A VanZ like family protein from Betaproteobacteria posed a problem of mixed chemistry. Its binding site was a largely helical stretch of aromatic and aliphatic side chains, with charged groups near both ends. A binder had to cover the nonpolar surface while accommodating those polar groups.

The target sequence was: MKHIIAHTLRRSAWAPLLVLAFYAIAIKGFDAYVRWPDLDIPTHFAGGMAITYVYATLLRESQARLGTIPALIRSLCALGMTAITAILWEFMEFGTDYFFGMVTVLGVTDTLSDLFFGLAGGSATLAMLHLRALAPVPASVET

The starting design, an 83-residue minibinder that met the target mainly through its second helix, was: SKLIIIKINIKDTIIHIKKMLKSTKKAIKKVKKLQKKLKKAKGDKKKSAKIEKKIANTKRGNSYIMMYHIAKIFANLIEIDEL

Folding the sequences together gives this model.
């Protein structure tokens, strides 16, 4: 199990790290989200794409120990894990507002938009991975 | 070969980054022009509301354009990672 998690992170952690780096620089360096609140749309979309790639990679790598997992089940699990991550992120934003007197949660509509675009990003990653799986495979490749 | 595929994906990634920056610069320029019109409309509530809506739509429209380019960038990076 530890080797699967470590391999997954080595292969795919670059994706969420890029999104977090952008988010940190935009907040700390430029107040970008104050000047352009709709920047949340592409940011949550990118975050959704990135974290879903990590979860999809984890599920694919876990087949080495668990046996073949149907692609539909792997996709539903990856998207579900993405949804949980998105929800926890919104809870973190609420917690920092409540305890530190910040204004990062702007209302129900903004939270629903953040969740929607995060899941849309995750769905985009899964669609791309599915299209790759449809590409021709050499006949000698064992499934 | 894998090196040729990597070069193609990196080149396309750079193209999408440049297009995203160009779109954002264009949106900022349009917002600045609309802000000047908003100052001239001071005191006219209907005209001010229309201009404010145009500013918000310009920012939101560019955010959707960014989403498209980000999808292309991530697709390219994932393709490289899967080699």
């Amino acid at each position: 199990m530890k080797h699967i998690i470590a391999h997954t992170l080595r292969r795919s952690a670059w994706a969420p790290l890029l999104v977090l780096a952008f988010y940190a620089i935009a907040i700390k360096g430029f107040d970008a989200y104050v000047r352009w609140p709709d920047l949340d749309i592409p940011t949550h979309f990118a975050g959704g794409m990135a974290i879903t790639y990590v979860y999809a990679t984890l599920l694919r790598e876990s087949q080495a120990r668990l046996g073949t997992i149907p692609a539909l089940i792997r996709s539903l699990c990856a998207l579900g894990m993405t949804a949980i991550t998105a929800i926890l992120w919104e809870f973190m934003e609420f917690g920092t507002d409540y305890f530190f007197g910040m204004v990062t949660v702007l209302g129900v509509t903004d939270t629903l938009s953040d969740l929607f675009f995060g899941l849309a990003g995750g769905s985009a990653t899964l669609a791309m991975l599915h299209l790759r799986a449809l590409a021709p495979v050499p006949a000698s490749v064992e499934t | 070969s894998k090196l040729i595929i990597i070069k193609i994906n990196i080149k396309d990634t750079i193209i999408h980054i440049k297009k995203m920056l160009k779109s954002t610069k264009k949106a900022i320029k349009k917002v600045k022009k609309l802000q000047k019109k908003l100052k001239k409309a001071k005191g006219d509530k209907k005209k001010s509301a229309k201009i404010e809506k145009k500013i918000a739509n310009t920012k939101r429209g560019n955010s959707y354009i960014m989403m498209y380019h980000i999808a292309k960038i991530f697709a390219n990076l994932i393709e490289i990672d899967e080699l």

All structures, and all gains or losses in binding, were computed rather than measured.

## Mutant 1: position 56

The first substitution was A to M at position 56, where alanine grazed the target's D38. In simulations, the variant was predicted to bind about as favorably as the starting design, which was retained. Methionine also only grazed D38, so its extra length apparently found little to cover.

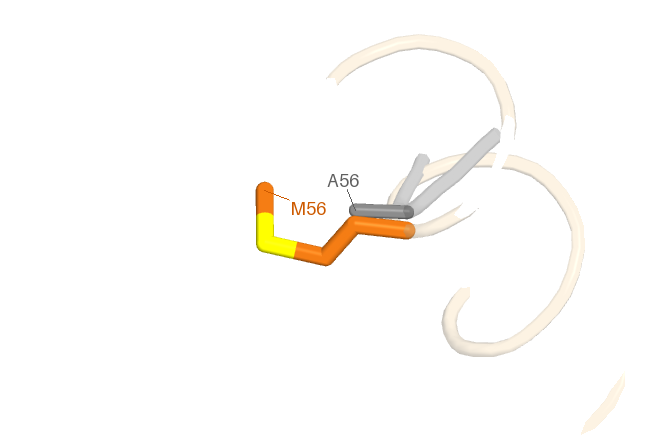
A to M at position 56, with no target residue near enough to draw; close-ups show old side chains in gray, new ones in orange and target residues in blue. Dashes in these pictures mark polar contacts in a single prediction; the description keeps to bonds found in a majority of the models.

## Mutant 2: positions 67, 71 and 75

This mutant combined M to G at position 67, A to M at 71 and A to W at 75. M67 had packed against the target's I41, P42, F45 and F117, A71 against F45, and A75 against M128. The mutant was predicted to perform like the starting design and was set aside. Glycine gave up most of its packing, M71 added the target's M49, and W75 stayed on M128. Gains and losses may have cancelled.

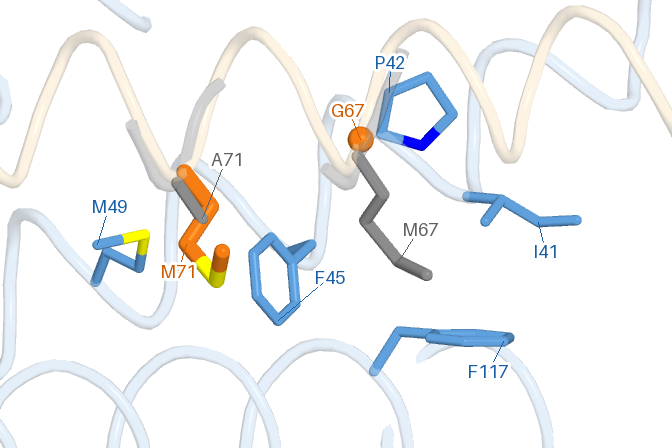
M to G at position 67 and A to M at 71, with target I41, P42, F45, M49 and F117.

## Mutant 3: position 59

K to W at position 59 replaced a lysine that hydrogen-bonded to the backbone of the target's R35 and met W36 through packing and a backbone hydrogen bond. Predicted binding rose, making this the best design so far. Tryptophan lost the R35 bond but kept both interactions with W36, which the binder's M66 now touched too. A broad ring probably covered the target's tryptophan better than a flexible, charged chain.

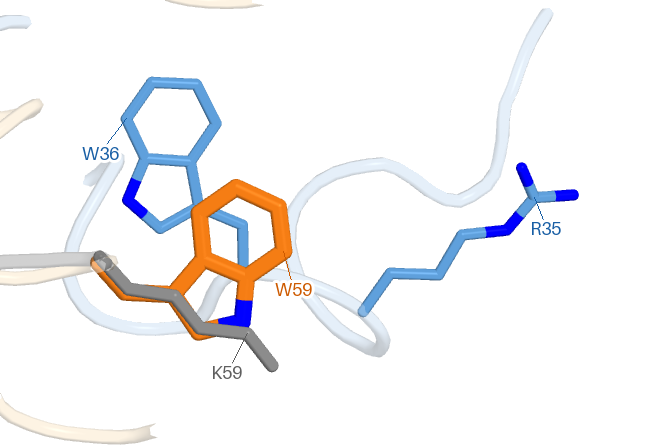
K to W at position 59, with target R35 and W36.

## Mutant 4: positions 60, 70 and 79

Next came R to P at position 60, I to V at 70 and E to A at 79. The binder's R60 and E79 had formed salt bridges with the target's D38 and R132, respectively, while I70 lay on P42 and A46. In the modelled complex, the variant was predicted to bind far less favorably than the best design so far. Both bridges vanished, valine lost P42, and the backbone bond from the binder's W59 to W36 broke. Proline may have distorted the helix, but its effect was not isolated.

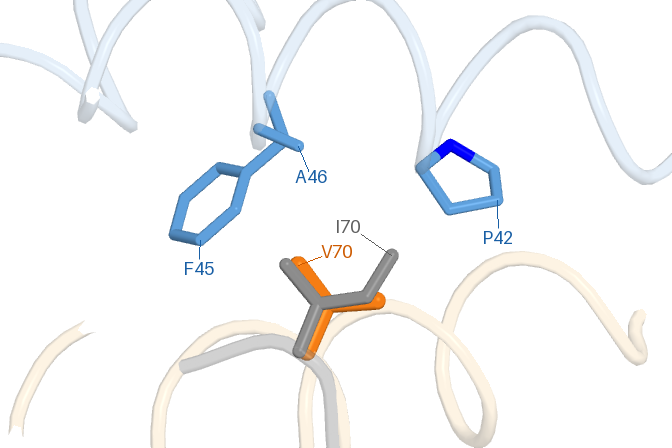
I to V at position 70, with target P42, F45 and A46.

## Mutant 5: position 74

F to Q at position 74 removed a ring resting on the target's A15, V19, M49 and A50. The mutant was predicted to match the best design so far and was not adopted. Glutamine packed against A46 and M49 and hydrogen-bonded to the A46 backbone, perhaps offsetting the lost nonpolar contact.

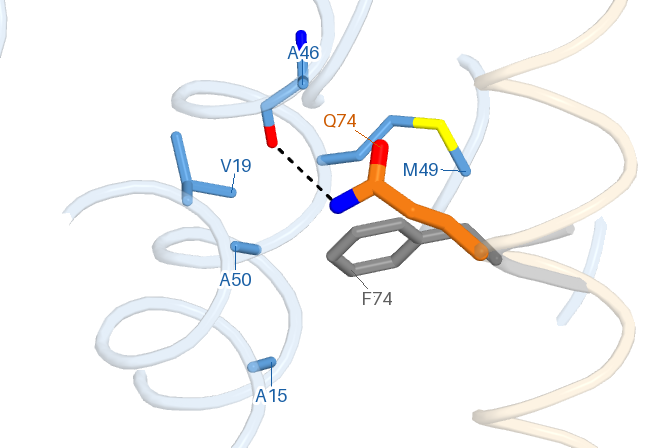
F to Q at position 74, with target A15, V19, A46, M49 and A50.

## Mutant 6: position 60

R to K at position 60 exchanged an arginine that touched the target's I41 and formed a salt bridge with D38. Predicted binding stayed level, and arginine was retained. Lysine lay against D38 without the bridge, suggesting that this pairing was dispensable, at least while a positive charge remained.

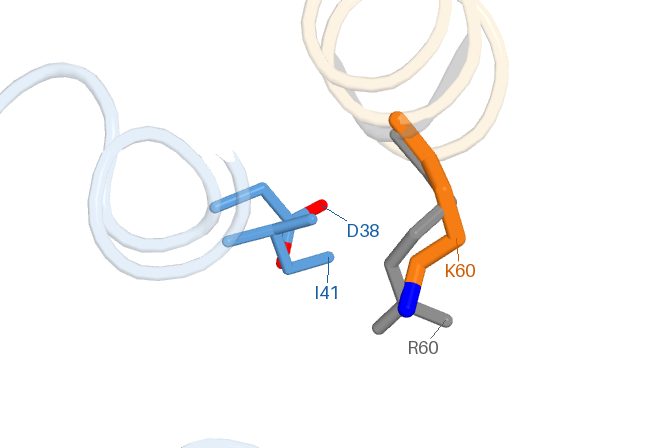
R to K at position 60, with target D38 and I41.

## Mutant 7: position 71

A to M at position 71, where alanine touched the target's F45, was now tested alone. From simulations, the variant was expected to bind about as well as the best design so far and was set aside. Methionine again reached M49 as well, so there seemed to be room here but little reward for filling it.

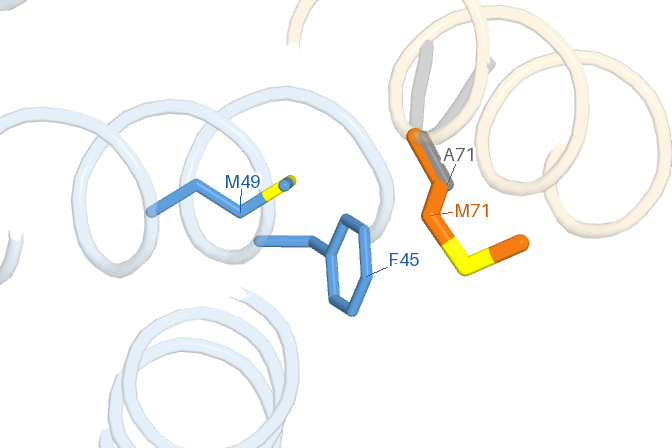
A to M at position 71, with target F45 and M49.

## Mutant 8: position 63

S to Y at position 63 replaced a serine that hydrogen-bonded to the target's W36 and D38 backbone while nestling against D38, I41 and P42. The mutant was predicted to fall far short of the best design so far. Tyrosine packed against D38, L39 and P42 but made neither bond, and the binder's T24 and W59 lost interactions with W36. The ring probably pushed the surfaces apart.

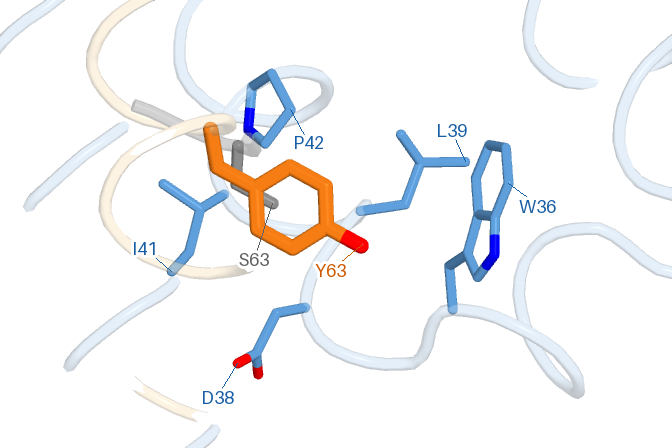
S to Y at position 63, with target W36, D38, L39, I41 and P42.

## Mutant 9: positions 74, 75 and 81

This mutant carried F to M at position 74, A to S at 75 and D to N at 81. F74 had covered the target's A15, V19, M49 and A50, A75 had touched M128, and D81 had hydrogen-bonded to W14 and Y53. Predicted binding improved, and all three substitutions entered the best design so far.

Methionine kept the ring's partners except V19, and serine only brushed M49 and M128. Asparagine hydrogen-bonded to Y53 and the R11 backbone, while the binder's Y64 gained F117 and I78 gained M128. The helix may have seated more closely, but no single substitution could be credited.

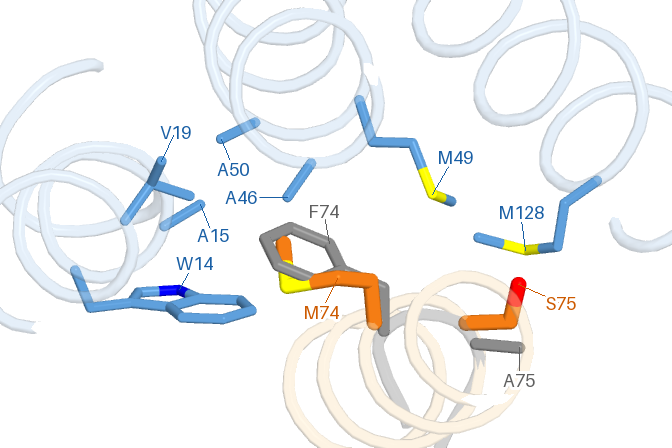
F to M at position 74 and A to S at 75, with target residues including A15, V19, M49, A50 and M128.

## Mutant 10: position 78

I to L at position 78 altered a side chain packed among the target's W14, Y53 and M128. In simulations, the variant was predicted to bind less favorably than the best design so far. Leucine kept the same partners, but the binder's Y64 lost F117, M74 lost A15 and E82 no longer packed on Y53, although other contacts formed. The different branching probably shifted the helix.

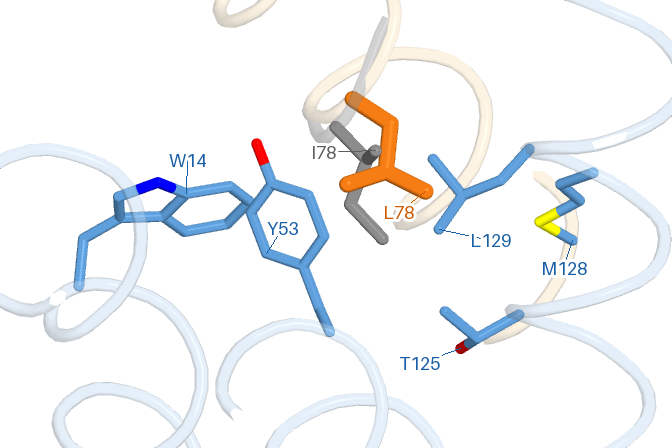
I to L at position 78, with target residues including W14, Y53 and M128.

## Mutant 11: positions 63, 78 and 82

Here S to T at position 63 joined I to A at 78 and E to I at 82. S63 had bonded to the target's W36 and D38, and I78 had contacted W14, Y53 and M128. E82 had formed salt bridges with the target's R11 and R60 and hydrogen bonds with Y53 and R132. The mutant was predicted to perform far below the best design so far. Its placement on the target was too uncertain for contacts to explain the loss.

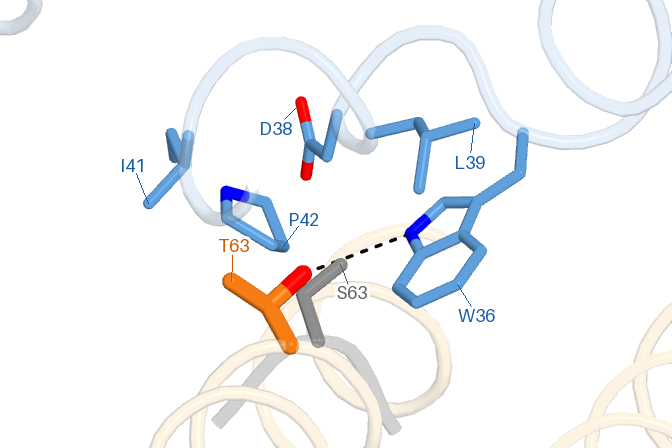
S to T at position 63, with target W36, D38, L39, I41 and P42.

## Mutant 12: positions 2, 78 and 83

The substitutions were K to Q at position 2, I to Q at 78 and L to H at 83. K2 had no lasting target contact, I78 sat among W14, Y53 and M128, and L83 skimmed R132. Predicted binding fell relative to the best design so far. Neither Q2 nor H83 engaged the target steadily. Q78 traded M128 for a hydrogen bond to T125, and the binder's E82 lost its bridge to R11. Position 78 was the likeliest cause, though not isolated here.

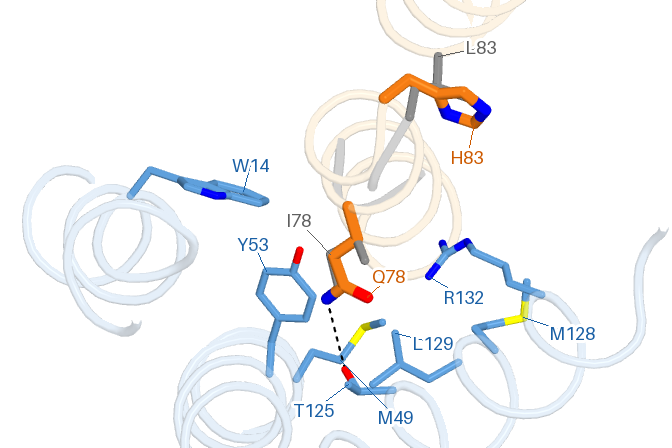
I to Q at position 78 and L to H at 83, with target residues including W14, Y53, T125, M128 and R132.

## Mutant 13: positions 60, 77 and 78

R to Q at position 60 accompanied L to F at 77 and I to V at 78. The arginine had paired with the target's D38, L77 had touched W14, and I78 had met W14, Y53 and M128. From simulations, the variant was expected to bind less well than the best design so far. Q60 replaced the salt bridge with a backbone hydrogen bond, F77 added L18, and V78 kept isoleucine's partners. As with leucine at 78, the binder's M74 lost A15 and E82 stopped packing on Y53, hinting at a similar shift.

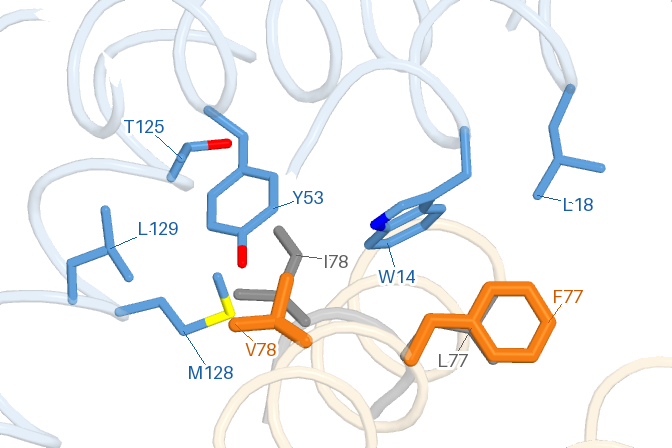
I to V at position 78 and L to F at 77, with target residues including W14, L18, Y53 and M128.

## Mutant 14: positions 63, 71 and 81

S to Y at position 63 was combined with A to L at 71 and N to V at 81. S63 had bonded to the target's W36 and D38, A71 had touched F45, and N81 had bonded to R11 and Y53. The mutant was predicted to trail the best design so far by a wide margin. Y63 and V81 packed without those hydrogen bonds, and L71 moved to M49. Given mutant 8, tyrosine alone might have accounted for the drop.

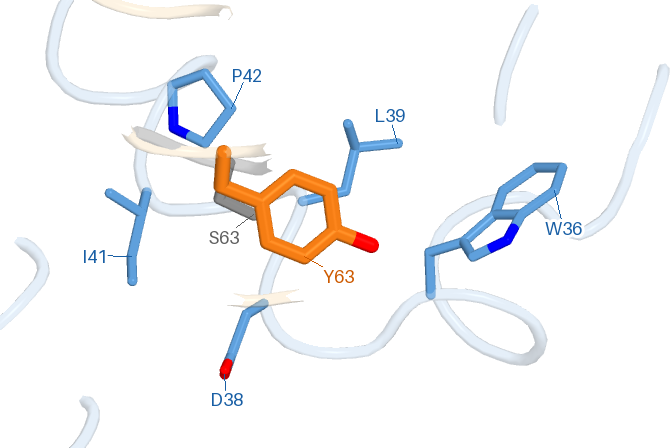
S to Y at position 63, with target W36, D38, L39, I41 and P42.

## Mutant 15: position 63

S to P at position 63 removed the hydroxyl that bonded to the target's W36 and D38 backbone. Predicted binding dropped far below that of the best design so far. Proline packed against W36, D38 and P42 without hydrogen bonds, and the binder's R60 lost its bridge to D38. Compact size was apparently insufficient, although proline may also have strained the helix.

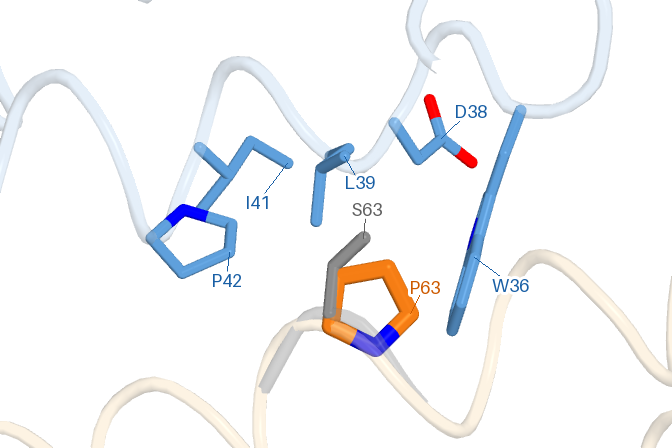
S to P at position 63, with target W36, D38, L39, I41 and P42.

## Mutant 16: positions 70, 79 and 82

This mutant combined I to E at position 70, E to Q at 79 and E to P at 82. I70 had covered the target's P42 and A46, E79 had grazed R132, and E82 had engaged R11, Y53, R60 and R132. In the modelled complex, the variant was predicted to bind less favorably than the best design so far. E70 bonded to the target's Y23 but left A46, Q79 still grazed R132, and P82 made a backbone bond to R11 but no salt bridges. Charge on a nonpolar patch and the lost bridges were both plausible causes.

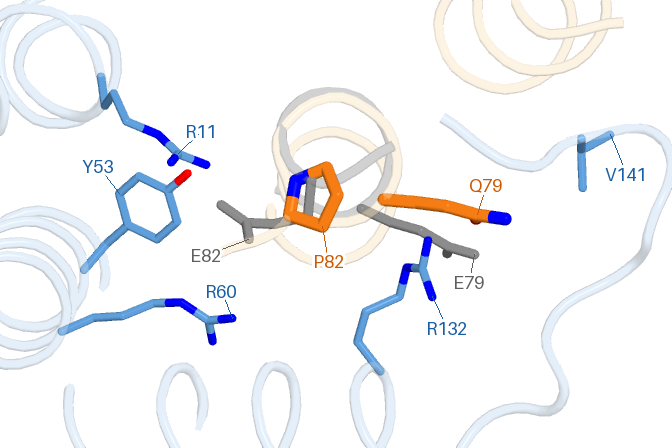
E to P at position 82 and E to Q at 79, with target residues including R11, Y53, R60 and R132.

## What the target wanted

The best design overall was mutant 9, which carried K to W at position 59, F to M at 74, A to S at 75 and D to N at 81. It was predicted to bind far better than the starting design, with a confidently modelled interface.

Its sequence was: SKLIIIKINIKDTIIHIKKMLKSTKKAIKKVKKLQKKLKKAKGDKKKSAKIEKKIANTWRGNSYIMMYHIAKIMSNLIEINEL

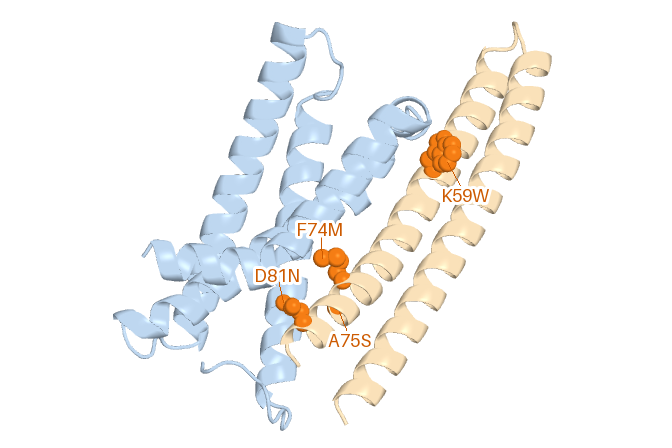
The final complex, with the target in pale blue, the binder in pale orange and side chains differing from the start as orange spheres.

At one end of the binder's second helix, the predictions favored tryptophan at 59 against the target's W36, and a small, hydrogen-bonding serine at 63. Arginine or lysine served at 60, beside D38. In the middle, the binder's Y64, M66, M67, I70 and M74 covered the nonpolar surface, although 74 tolerated glutamine and 71 accepted methionine. At the other end, the predictions favored isoleucine at 78, among the target's W14, Y53 and M128. Polar N81 and acidic E82 met the nearby tyrosine and arginines, though neither was tested alone.

The predictions argued most clearly against tyrosine or proline at 63 and leucine at 78. Every mutant that altered either position lost predicted binding, as did the combinations that removed the charge at 60 or 82.